The target is an HPt domain-containing protein from Bacteroidota.

Target sequence: MSLIDLTFLQGFTKGDNAKMKKYISMFLDIAPKSITDMEAMNQEKRYDELKVVAHSLKPQVSYMGIKHLETNIKEIELFAGSKTNTEQLAEKIAYFKTECTKACEELSSAASKL

Starting antibody Fv, with its heavy and light chains each numbered sequentially: VH: EVQLVESGGGLVQPGKSLKLSCEASGFTFSSYNMHWVRQAPGRGLESVAYIYALSSQTKYADAVKGRFTVSRDNAKNLLFLQMNILKSEDTAMYYCARRFNAFDYWGQGTMVTVSS VL: DIQMTQSPSSLPASLGDRVTINCQASQDVDFFLNWYQQKPGKAPKLLIYYADNLADGVPSRFSGSGSGRDSSFTISSLESEDIGSYYCQQNFGIPATFGPGTKLEIK

Structure prediction before any mutation:
């Protein structure tokens, strides 16, 4: 079962493979740094900054069609922003890291075939 | 302070191999896509190889496909370029470059000279 | 591969001049175009990313503009430390490709 669904991106770019490759490339640049930032911000209890990073990731996860991460990233944003359930953030960020890494492997493979 | 330090360059004969290293410090190396960019003497810049942070995929310029292999060791903060079957056209300064939006940090380069 | 060209190839200019370097791509690269400065014997340094964003620590006298196939880079008032070569680079397509460079010299 694929971890990604490029249907939205195909519609958004009107099937332009060069644009699809570029948007995938942008996500592949942004995702690893965002994960590291979220880990550091949570460890240092910088919850307002963590909320901002999680907020920016929501549309990007959706555009790449990584559907199983949509709830996960929304919860990270919510818990960071409300400063509630913060003991759960490390586990939710670890889940995001693991699953986003798998999705990025599929994304880079799909981009290479365009 | 972000630092990238290349090593392993030198004078080699055509057909031989050389392995370049780049040691990274001052940032979380495993979080960044990395590139090798070369510049022949008196010439422009050419991206020759790159490796993703979150994927096993690697990409190469056509001129080096099948001869060069990029790899990384995230635990040791090292980026490598294995260069096989070297040609005189491969003579260049080889830079290690970090990618975020653009090539935002570069090393000082290591010179590779391929000459008989 | 996306081919990049630059004009002029060499640019003699006086201190205080406004300097403009142009860059053309062989196809539409949207705003995914970057500018680098390379001083003799040194590694390139990022100045402008995504057409018009200044990189950290870059003086405000540097600017970029344009999109699609055509972009430009401007130094509003040339200073002596601005001597060097300037490269545009697209990262819309893979591989990323560079222009041939513009050598900026003080008259």
């Amino acid at each position: 079962m694929s971890l990604i669904d490029l249907t939205f991106l195909q519609g958004f770019t009107k099937g332009d493979n060069a644009k699809m490759k570029k948007y995938i490339s942008m996500f592949l640049d942004i995702a690893p740094k965002s994960i590291t930032d979220m880990e550091a911000m949570n460890q240092e209890k910088r919850y307002d900054e963590l909320k901002v990073v999680a907020h920016s990731l929501k549309p990007q996860v959706s555009y790449m069609g990584i559907k199983h991460l949509e709830t996960n990233i929304k919860e990270i944003e919510l818990f960071a922003g409300s400063k509630t359930n913060t003991e759960q953030l490390a586990e939710k960020i670890a889940y995001f890291k693991t699953e986003c890494t798998k999705a990025c492997e599929e994304l880079s493979s799909a981009a290479s075939k365009l | 302070e972000v630092q990238l330090v290349e090593s392993g360059g030198g004078l080699v004969q055509p057909g031989k191999s050389l392995k370049l290293s780049c040691e990274a410090s001052g940032f979380t190396f495993s979080s960044y896509n990395m590139h090798w960019v070369r510049q022949a003497p008196g010439r422009g810049l050419e991206s020759v190889a790159y490796i993703y942070a979150l994927s096993s995929q690697t990409k190469y310029a056509d001129a080096v496909k099948g001869r060069f292999t990029v790899s990384r060791d995230n635990a040791k903060n090292l980026l490598f370029l294995q260069m096989n079957i070297l040609k005189s056209e491969d003579t260049a300064m080889y830079y290690c470059a970090r990618r975020f939006n653009a090539f935002d940090y570069w090393g000082q380069g290591t010179m590779v000279t391929v000459s008989s | 591969d996306i081919q990049m060209t630059q004009s002029p190839s060499s640019l003699p200019a006086s201190l205080g001049d406004r300097v403009t370097i142009n860059c053309q791509a062989s196809q539409d690269v949207d705003f995914f175009l970057n500018w680098y400065q390379q001083k003799p014997g040194k590694a390139p340094k990022l100045l402008i990313y995504y057409a018009d964003n200044l990189a950290d620590g870059v003086p405000s006298r540097f600017s970029g503009s344009g999109s699609g196939r055509d972009s430009s880079f401007t130094i509003s008032s040339l200073e002596s430390e601005d001597i060097g070569s300037y490269y545009c680079q697209q990262n819309f397509g893979i591989p990323a490709t560079f222009g041939p460079g513009t050598k900026l010299e003080i008259k």

All structures and binding effects described here are computed predictions, not experimental results.

Problem. What happens when heavy S31Y, Y32L and Y52D are combined with light F92L?

Solution. The calculation strongly disfavors this variant and finds no reliable pose for it. In the parent sequence, heavy Ser31 hydrogen-bonds to target Thr36, heavy Tyr32 rests against target Lys33, heavy Tyr52 meets target Leu28 and Ser108, and light Phe92 covers target Ala18, Lys19 and Lys22. Removing these aromatic rings probably costs packing, but no single mutation can be blamed.

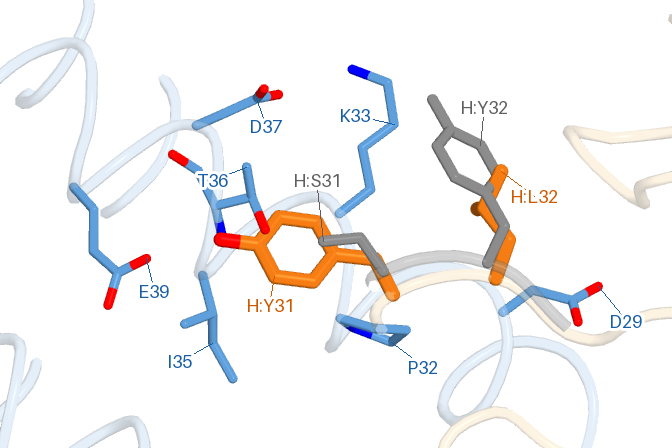
Heavy S31Y and Y32L are overlaid on the parent pose near target Pro32, Lys33 and Thr36, with old side chains gray, new ones orange and target residues blue. Here and below, any dashes link polar atoms that lie close in one sampled model; the text follows the consensus of the predictions, so the two can differ.

Problem. How does heavy R99G, in CDR-H3, affect predicted binding?

Solution. The variant is a far poorer predicted binder. Heavy Arg99 forms a salt bridge with target Asp29 and a hydrogen bond with target Ser25, although it lies near the like charge of target Lys22. Glycine has no side chain to make these bonds, and no dependable pose emerges. The arginine's attractions appear to outweigh any repulsion.

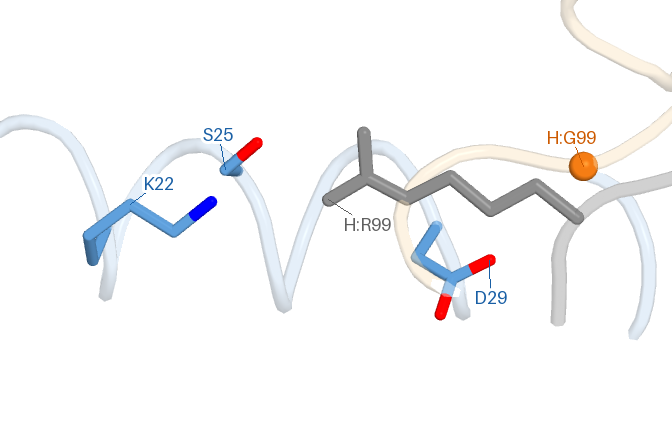
Heavy R99G is shown with target Lys22, Ser25 and Asp29.

Problem. Light N91E puts a negative charge in CDR-L3. How does it fare?

Solution. It is favored by the calculation and becomes the parent sequence. Light Asn91 makes a backbone hydrogen bond with target Lys22; glutamate keeps that bond and adds a salt bridge to the same lysine. The charge pairing plausibly explains the gain, even though heavy Arg99 loses its hydrogen bond to target Ser25.

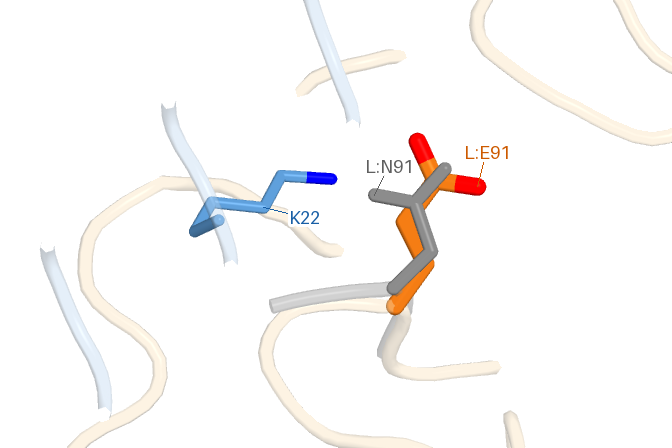
Light N91E is shown beside target Lys22.

Problem. What follows from heavy F29S, L54K and Q57T together with light F32E?

Solution. The set is predicted to be severely damaging, and the antibody cannot be placed with confidence. Heavy Leu54 normally sits among target Ala31, Pro32, Thr101 and Cys104, while light Phe32 lies against target Lys22 and Met26. Charged replacements may suit this largely nonpolar packing badly. However, heavy Gln57, which touches target Ser108, and heavy Phe29, which has no stable target contact, change too, so the cause is unresolved.

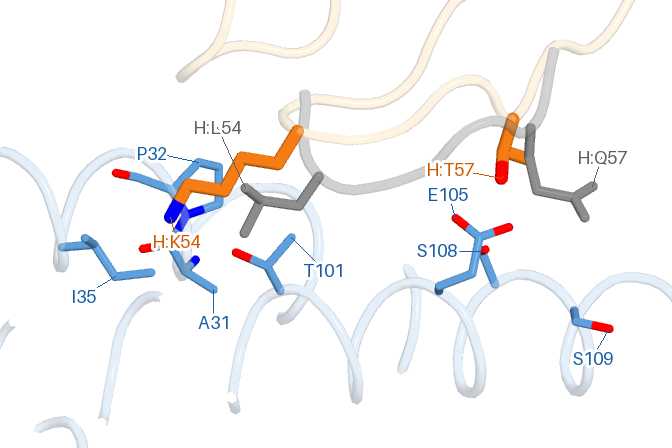
Heavy L54K and Q57T are overlaid on the parent pose near target Ala31, Pro32, Thr101 and Ser108.

Problem. Where does light F31I, in CDR-L1, rank against the parent sequence?

Solution. It ranks higher and is carried forward. Neither phenylalanine nor the smaller isoleucine makes a lasting contact with the target here, so the contacts do not explain the improvement.

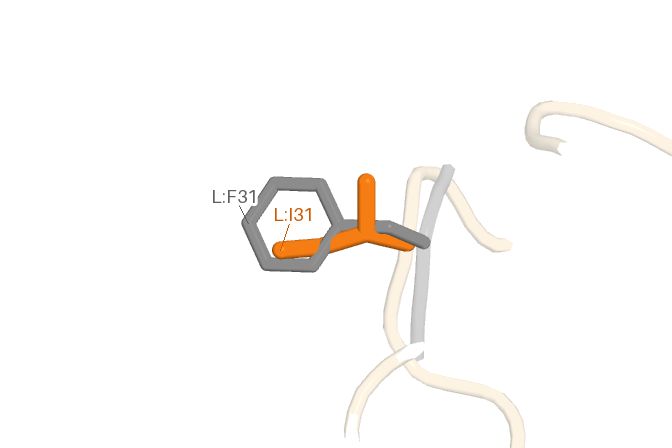
Light F31I is shown, with no target residue near enough to draw.

Problem. Heavy F100D replaces a CDR-H3 ring with a carboxylate. What is the effect?

Solution. The mutation is predicted to be tolerated, with essentially no change, and is not adopted. Heavy Phe100 leans on target Lys33, and aspartate maintains the contact while adding a salt bridge. The cost of stripping water from the charged groups may offset their attraction.

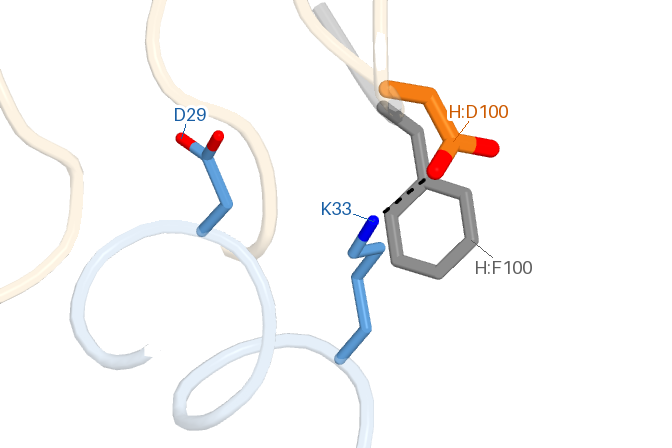
Heavy F100D is shown with target Asp29 and Lys33.

Problem. Suppose heavy F100D comes with heavy F103L, light V29I and light E91D. What then?

Solution. This combination is predicted to be advantageous, and all four mutations enter the parent sequence. Light Asp91 retains the backbone hydrogen bond and salt bridge with target Lys22, whereas heavy Asp100 only grazes target Lys33. Heavy position 103 and light position 29 have no steady target contact before or after. Elsewhere, heavy Tyr50 gains a hydrogen bond to target Asp29. A subtle adjustment of the loops could be responsible, but the credit belongs to the group.

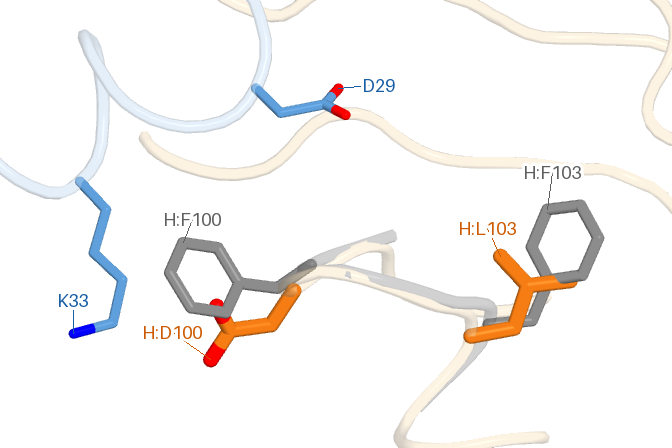
Heavy F100D and F103L are shown with target Asp29 and Lys33.

Problem. How does the calculation respond to light Y50F, which removes a hydroxyl from CDR-L2?

Solution. The variant ranks about level with the parent sequence, which is retained. Light Tyr50 only brushes target Lys22 and Met26, and phenylalanine has no persistent contact, suggesting a peripheral position. The salt bridge from light Asp91 to target Lys22 also disappears, so that pairing may not be indispensable.

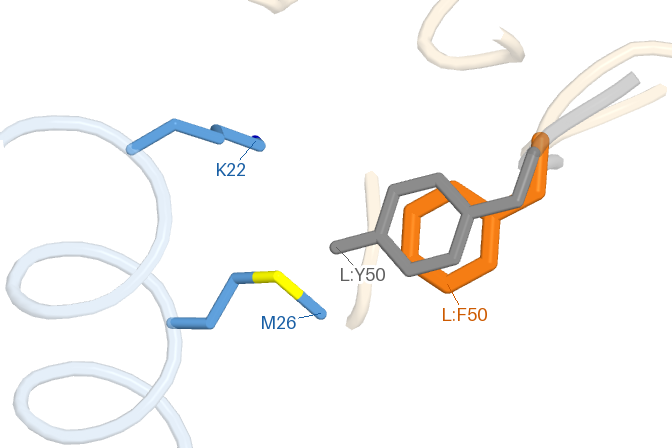
Light Y50F is shown with target Lys22 and Met26.

Problem. What does light F92S, in CDR-L3, do?

Solution. It gives a poorer predicted binder. The ring of light Phe92 spreads over target Ala18, Lys19 and Lys22, whereas serine scarcely reaches the last of these. Lysine has a long hydrocarbon stem that can pack against a ring, and losing such packing is the likely cost. A contact gained between heavy Tyr52 and target Ser108 does not make up the difference.

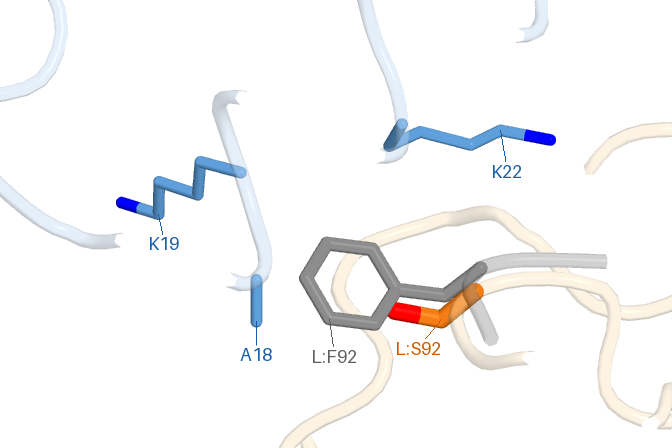
Light F92S is shown with target Ala18, Lys19 and Lys22.

Problem. Consider heavy N33F and Q57T with light F32W and D91E. How does this variant compare?

Solution. It ranks far lower and has no trustworthy pose. Heavy Asn33 hydrogen-bonds to target Asp29 and the backbone of target Leu28, which a phenylalanine side chain cannot do. Tryptophan at light position 32 might crowd target Lys22 and Met26, and the shorter heavy Thr57 might miss target Ser108. Light Glu91 pairs with target Lys22 in an earlier parent sequence, making it a less likely culprit, but none of these effects is isolated.

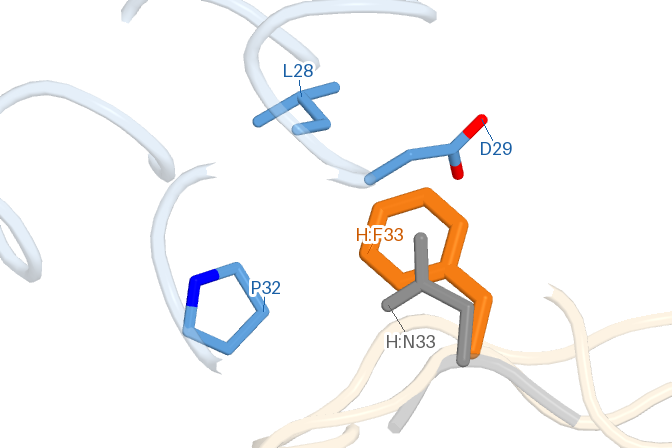
Heavy N33F is overlaid on the parent pose near target Leu28, Asp29 and Pro32.

Problem. Heavy S31I places a branched, nonpolar side chain in CDR-H1. What is predicted?

Solution. The mutation is strongly disfavored by the calculation. Isoleucine touches target Pro32, Lys33 and Thr36 but gives up the serine's hydrogen bond to that threonine, and heavy Thr28 loses its contact with target Thr36 as well. A small polar group seems to fit here better than added bulk.

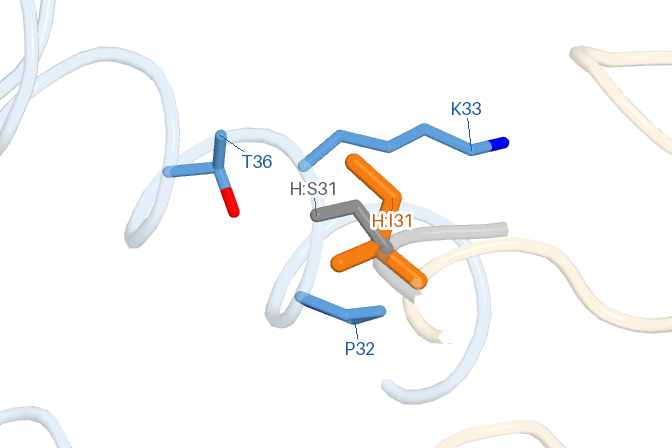
Heavy S31I is shown with target Pro32, Lys33 and Thr36.

Problem. What is the result of heavy S56G, in CDR-H2?

Solution. The result is a much poorer predicted binder. Heavy Ser56 engages target Glu105 through backbone and side-chain hydrogen bonds, while glycine keeps no stable contact. Bonds from heavy Ser55 to target Glu105 and from heavy Tyr50 to target Asp29 also vanish, although heavy Gln57 gains one to target Ser108. Besides removing a hydroxyl suited to a carboxylate, glycine may loosen the loop.

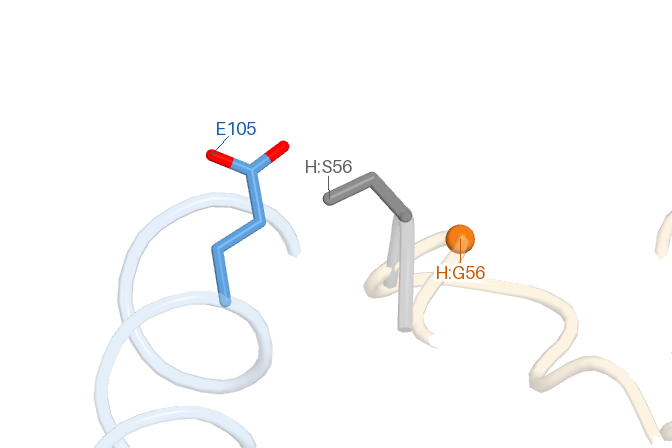
Heavy S56G is shown beside target Glu105.

Problem. Heavy R99E reverses a charge in CDR-H3. How does the variant rank?

Solution. It ranks far below the parent sequence, with no convincing pose. Glutamate cannot reproduce the arginine's salt bridge to target Asp29 and would be expected to repel that residue, whatever attraction nearby target Lys22 offers. Together with the glycine variant, this points to pairing with target Asp29 as the position's main role.

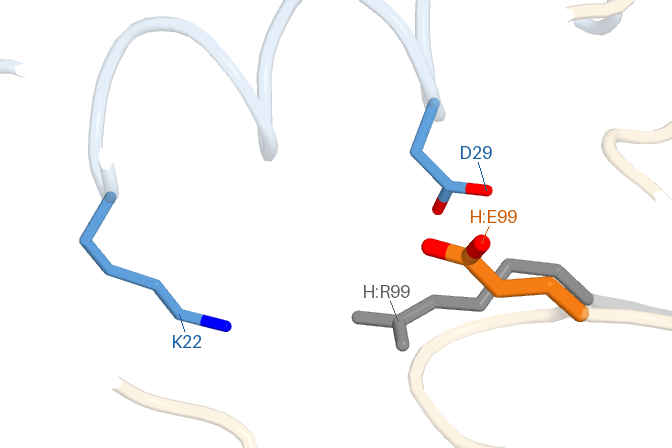
Heavy R99E is shown with target Lys22 and Asp29.

Problem. How does heavy Y52R, which brings a positive charge to CDR-H2, perform?

Solution. It is predicted to be highly damaging. Arginine preserves the tyrosine's contact with target Leu28 and adds a hydrogen bond to target Ser25 and a salt bridge to target Asp29. Meanwhile, heavy Leu54 loses target Ala31, and heavy Ser55 loses its hydrogen bonds to target Glu105 and Ser108. The new interactions apparently come at the expense of how the rest of the loop sits.

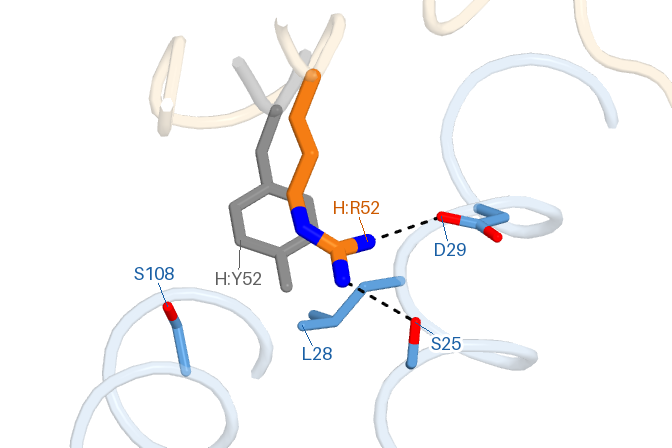
Heavy Y52R is shown with target Ser25, Leu28, Asp29 and Ser108.

Problem. What comes of heavy Y50E and Y52D alongside light D91L and I94F?

Solution. The calculation heavily disfavors the variant, and the pose shifts. Heavy Glu50 lacks the tyrosine's hydrogen bond to target Asp29, and heavy Asp52 trades packing against target Leu28 for a like charge near that aspartate. Light Leu91 keeps the backbone bond to target Lys22 without the salt bridge, while light position 94 has no steady contact either way.

CDR-L1 gains contacts with target Lys19 and Tyr23, but heavy Thr28 and Ser31 release target Thr36, and heavy Ala53 leaves target Pro32. Repulsion may contribute to this movement, though the mutations cannot be separated.

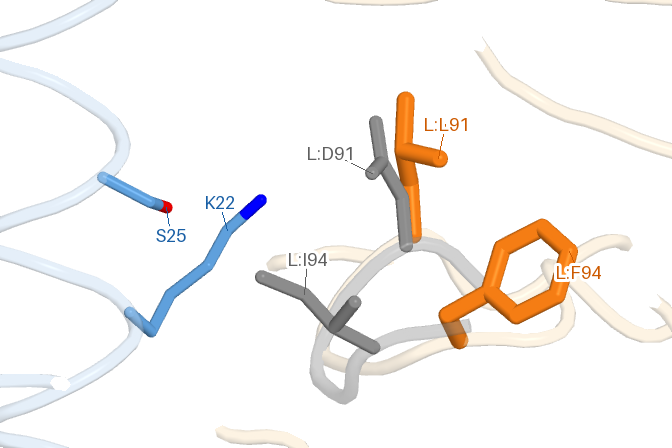
Light D91L and I94F are shown with target Lys22 and Ser25.

Problem. Heavy L54M exchanges one nonpolar CDR-H2 residue for another. What is the outcome?

Solution. Methionine is predicted to be tolerated, ranking about the same, so leucine stays. It keeps the leucine's contacts with target Ala31, Pro32 and Cys104 and also reaches target Ile35, Cys100 and Thr101. The wider contact may be balanced by the cost of ordering a more flexible side chain.

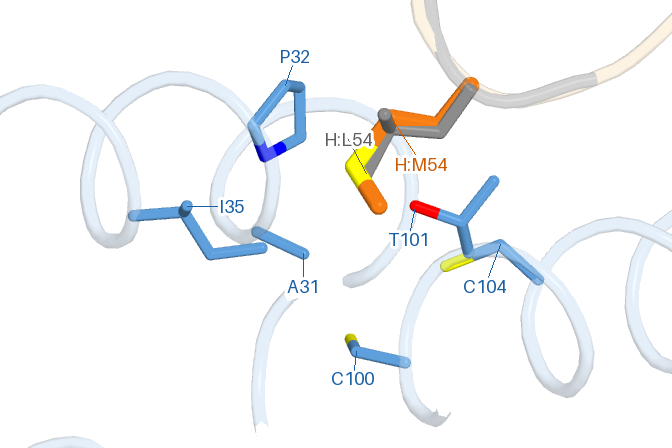
Heavy L54M is shown with target Ala31, Pro32, Ile35, Cys100, Thr101 and Cys104.

Problem. And what about heavy L54I, at the same position?

Solution. This variant is a far poorer predicted binder. Isoleucine touches target Pro32, Thr101 and Cys104 but misses target Ala31. Heavy Ser55 and Ser56 lose hydrogen bonds to target Glu105, as does heavy Tyr50 to target Asp29. New bonds from heavy Tyr52 to target Ser25 and from heavy Gln57 to target Ser108 do not compensate. Unlike leucine and methionine, isoleucine branches next to the backbone, which may distort the loop's fit.

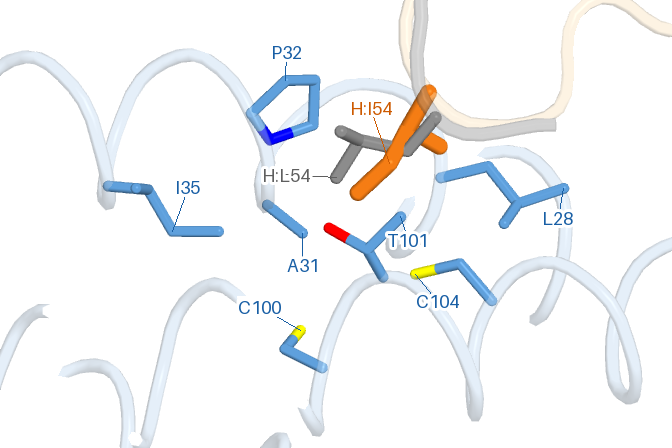
Heavy L54I is shown with target residues including Ala31, Pro32, Thr101 and Cys104.

Problem. How do heavy Y50W and Y52R behave in combination with light F32L and F92L?

Solution. Together they rank much lower, and no reliable pose is found. The mutations replace heavy Tyr50, which bonds to target Asp29, heavy Tyr52, which meets target Leu28, and the light-chain rings around target Lys22. Heavy Y52R is predicted to be very damaging alone and may contribute, but the share of the others is unknown.

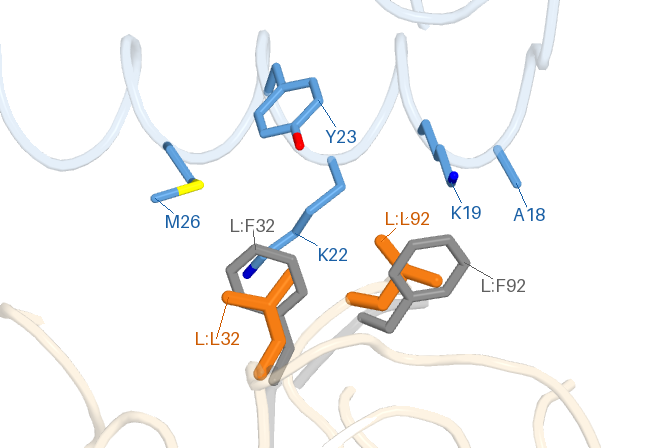
Light F92L and F32L are overlaid on the parent pose near target Ala18, Lys19, Lys22 and Met26.

The best design carries heavy F100D and F103L with light V29I, F31I and N91D, the last reached by way of glutamate. It ranks far higher than the starting antibody, and its interface is predicted with confidence.

Final sequence: VH: EVQLVESGGGLVQPGKSLKLSCEASGFTFSSYNMHWVRQAPGRGLESVAYIYALSSQTKYADAVKGRFTVSRDNAKNLLFLQMNILKSEDTAMYYCARRDNALDYWGQGTMVTVSS VL: DIQMTQSPSSLPASLGDRVTINCQASQDIDIFLNWYQQKPGKAPKLLIYYADNLADGVPSRFSGSGSGRDSSFTISSLESEDIGSYYCQQDFGIPATFGPGTKLEIK

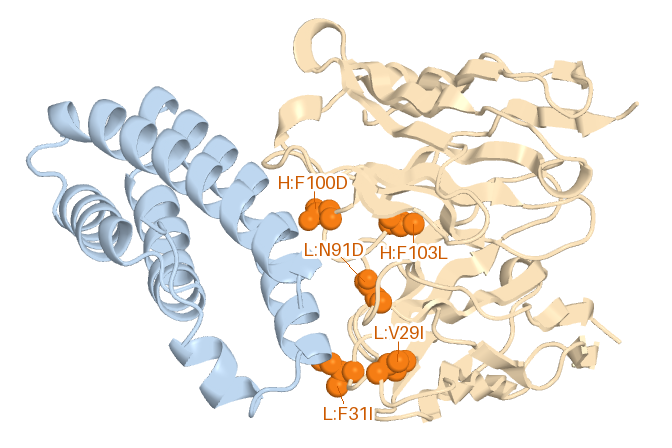
The whole final complex is shown with the target pale blue, the binder pale orange and side chains that differ from the start as orange spheres.

The predictions favor a binder that complements this target's charges at particular places. Target Asp29 is best served by heavy Arg99, with hydrogen bonds from heavy Asn33 and Tyr50. Target Lys22 favors an acidic residue at light position 91, although the salt bridge can lapse without evident cost. Light Phe32 and Phe92 pack around that lysine, and the evidence for a large nonpolar side chain is clearest at light position 92.

In the heavy chain, the calculation also favors small hydroxyl-bearing residues: Ser31 for target Thr36, and Ser55 and Ser56 for target Glu105. It prefers tyrosine at heavy position 52, against target Leu28, and leucine or methionine at heavy position 54, against target Ala31, Pro32 and Cys104.

The predictions argue against removing or reversing the charge of heavy Arg99, and against isoleucine at heavy positions 31 or 54, glycine at heavy 56, arginine at heavy 52 and serine at light 92. An added salt bridge or broader contact does not by itself make a better predicted binder, especially when neighboring hydrogen bonds are lost in exchange.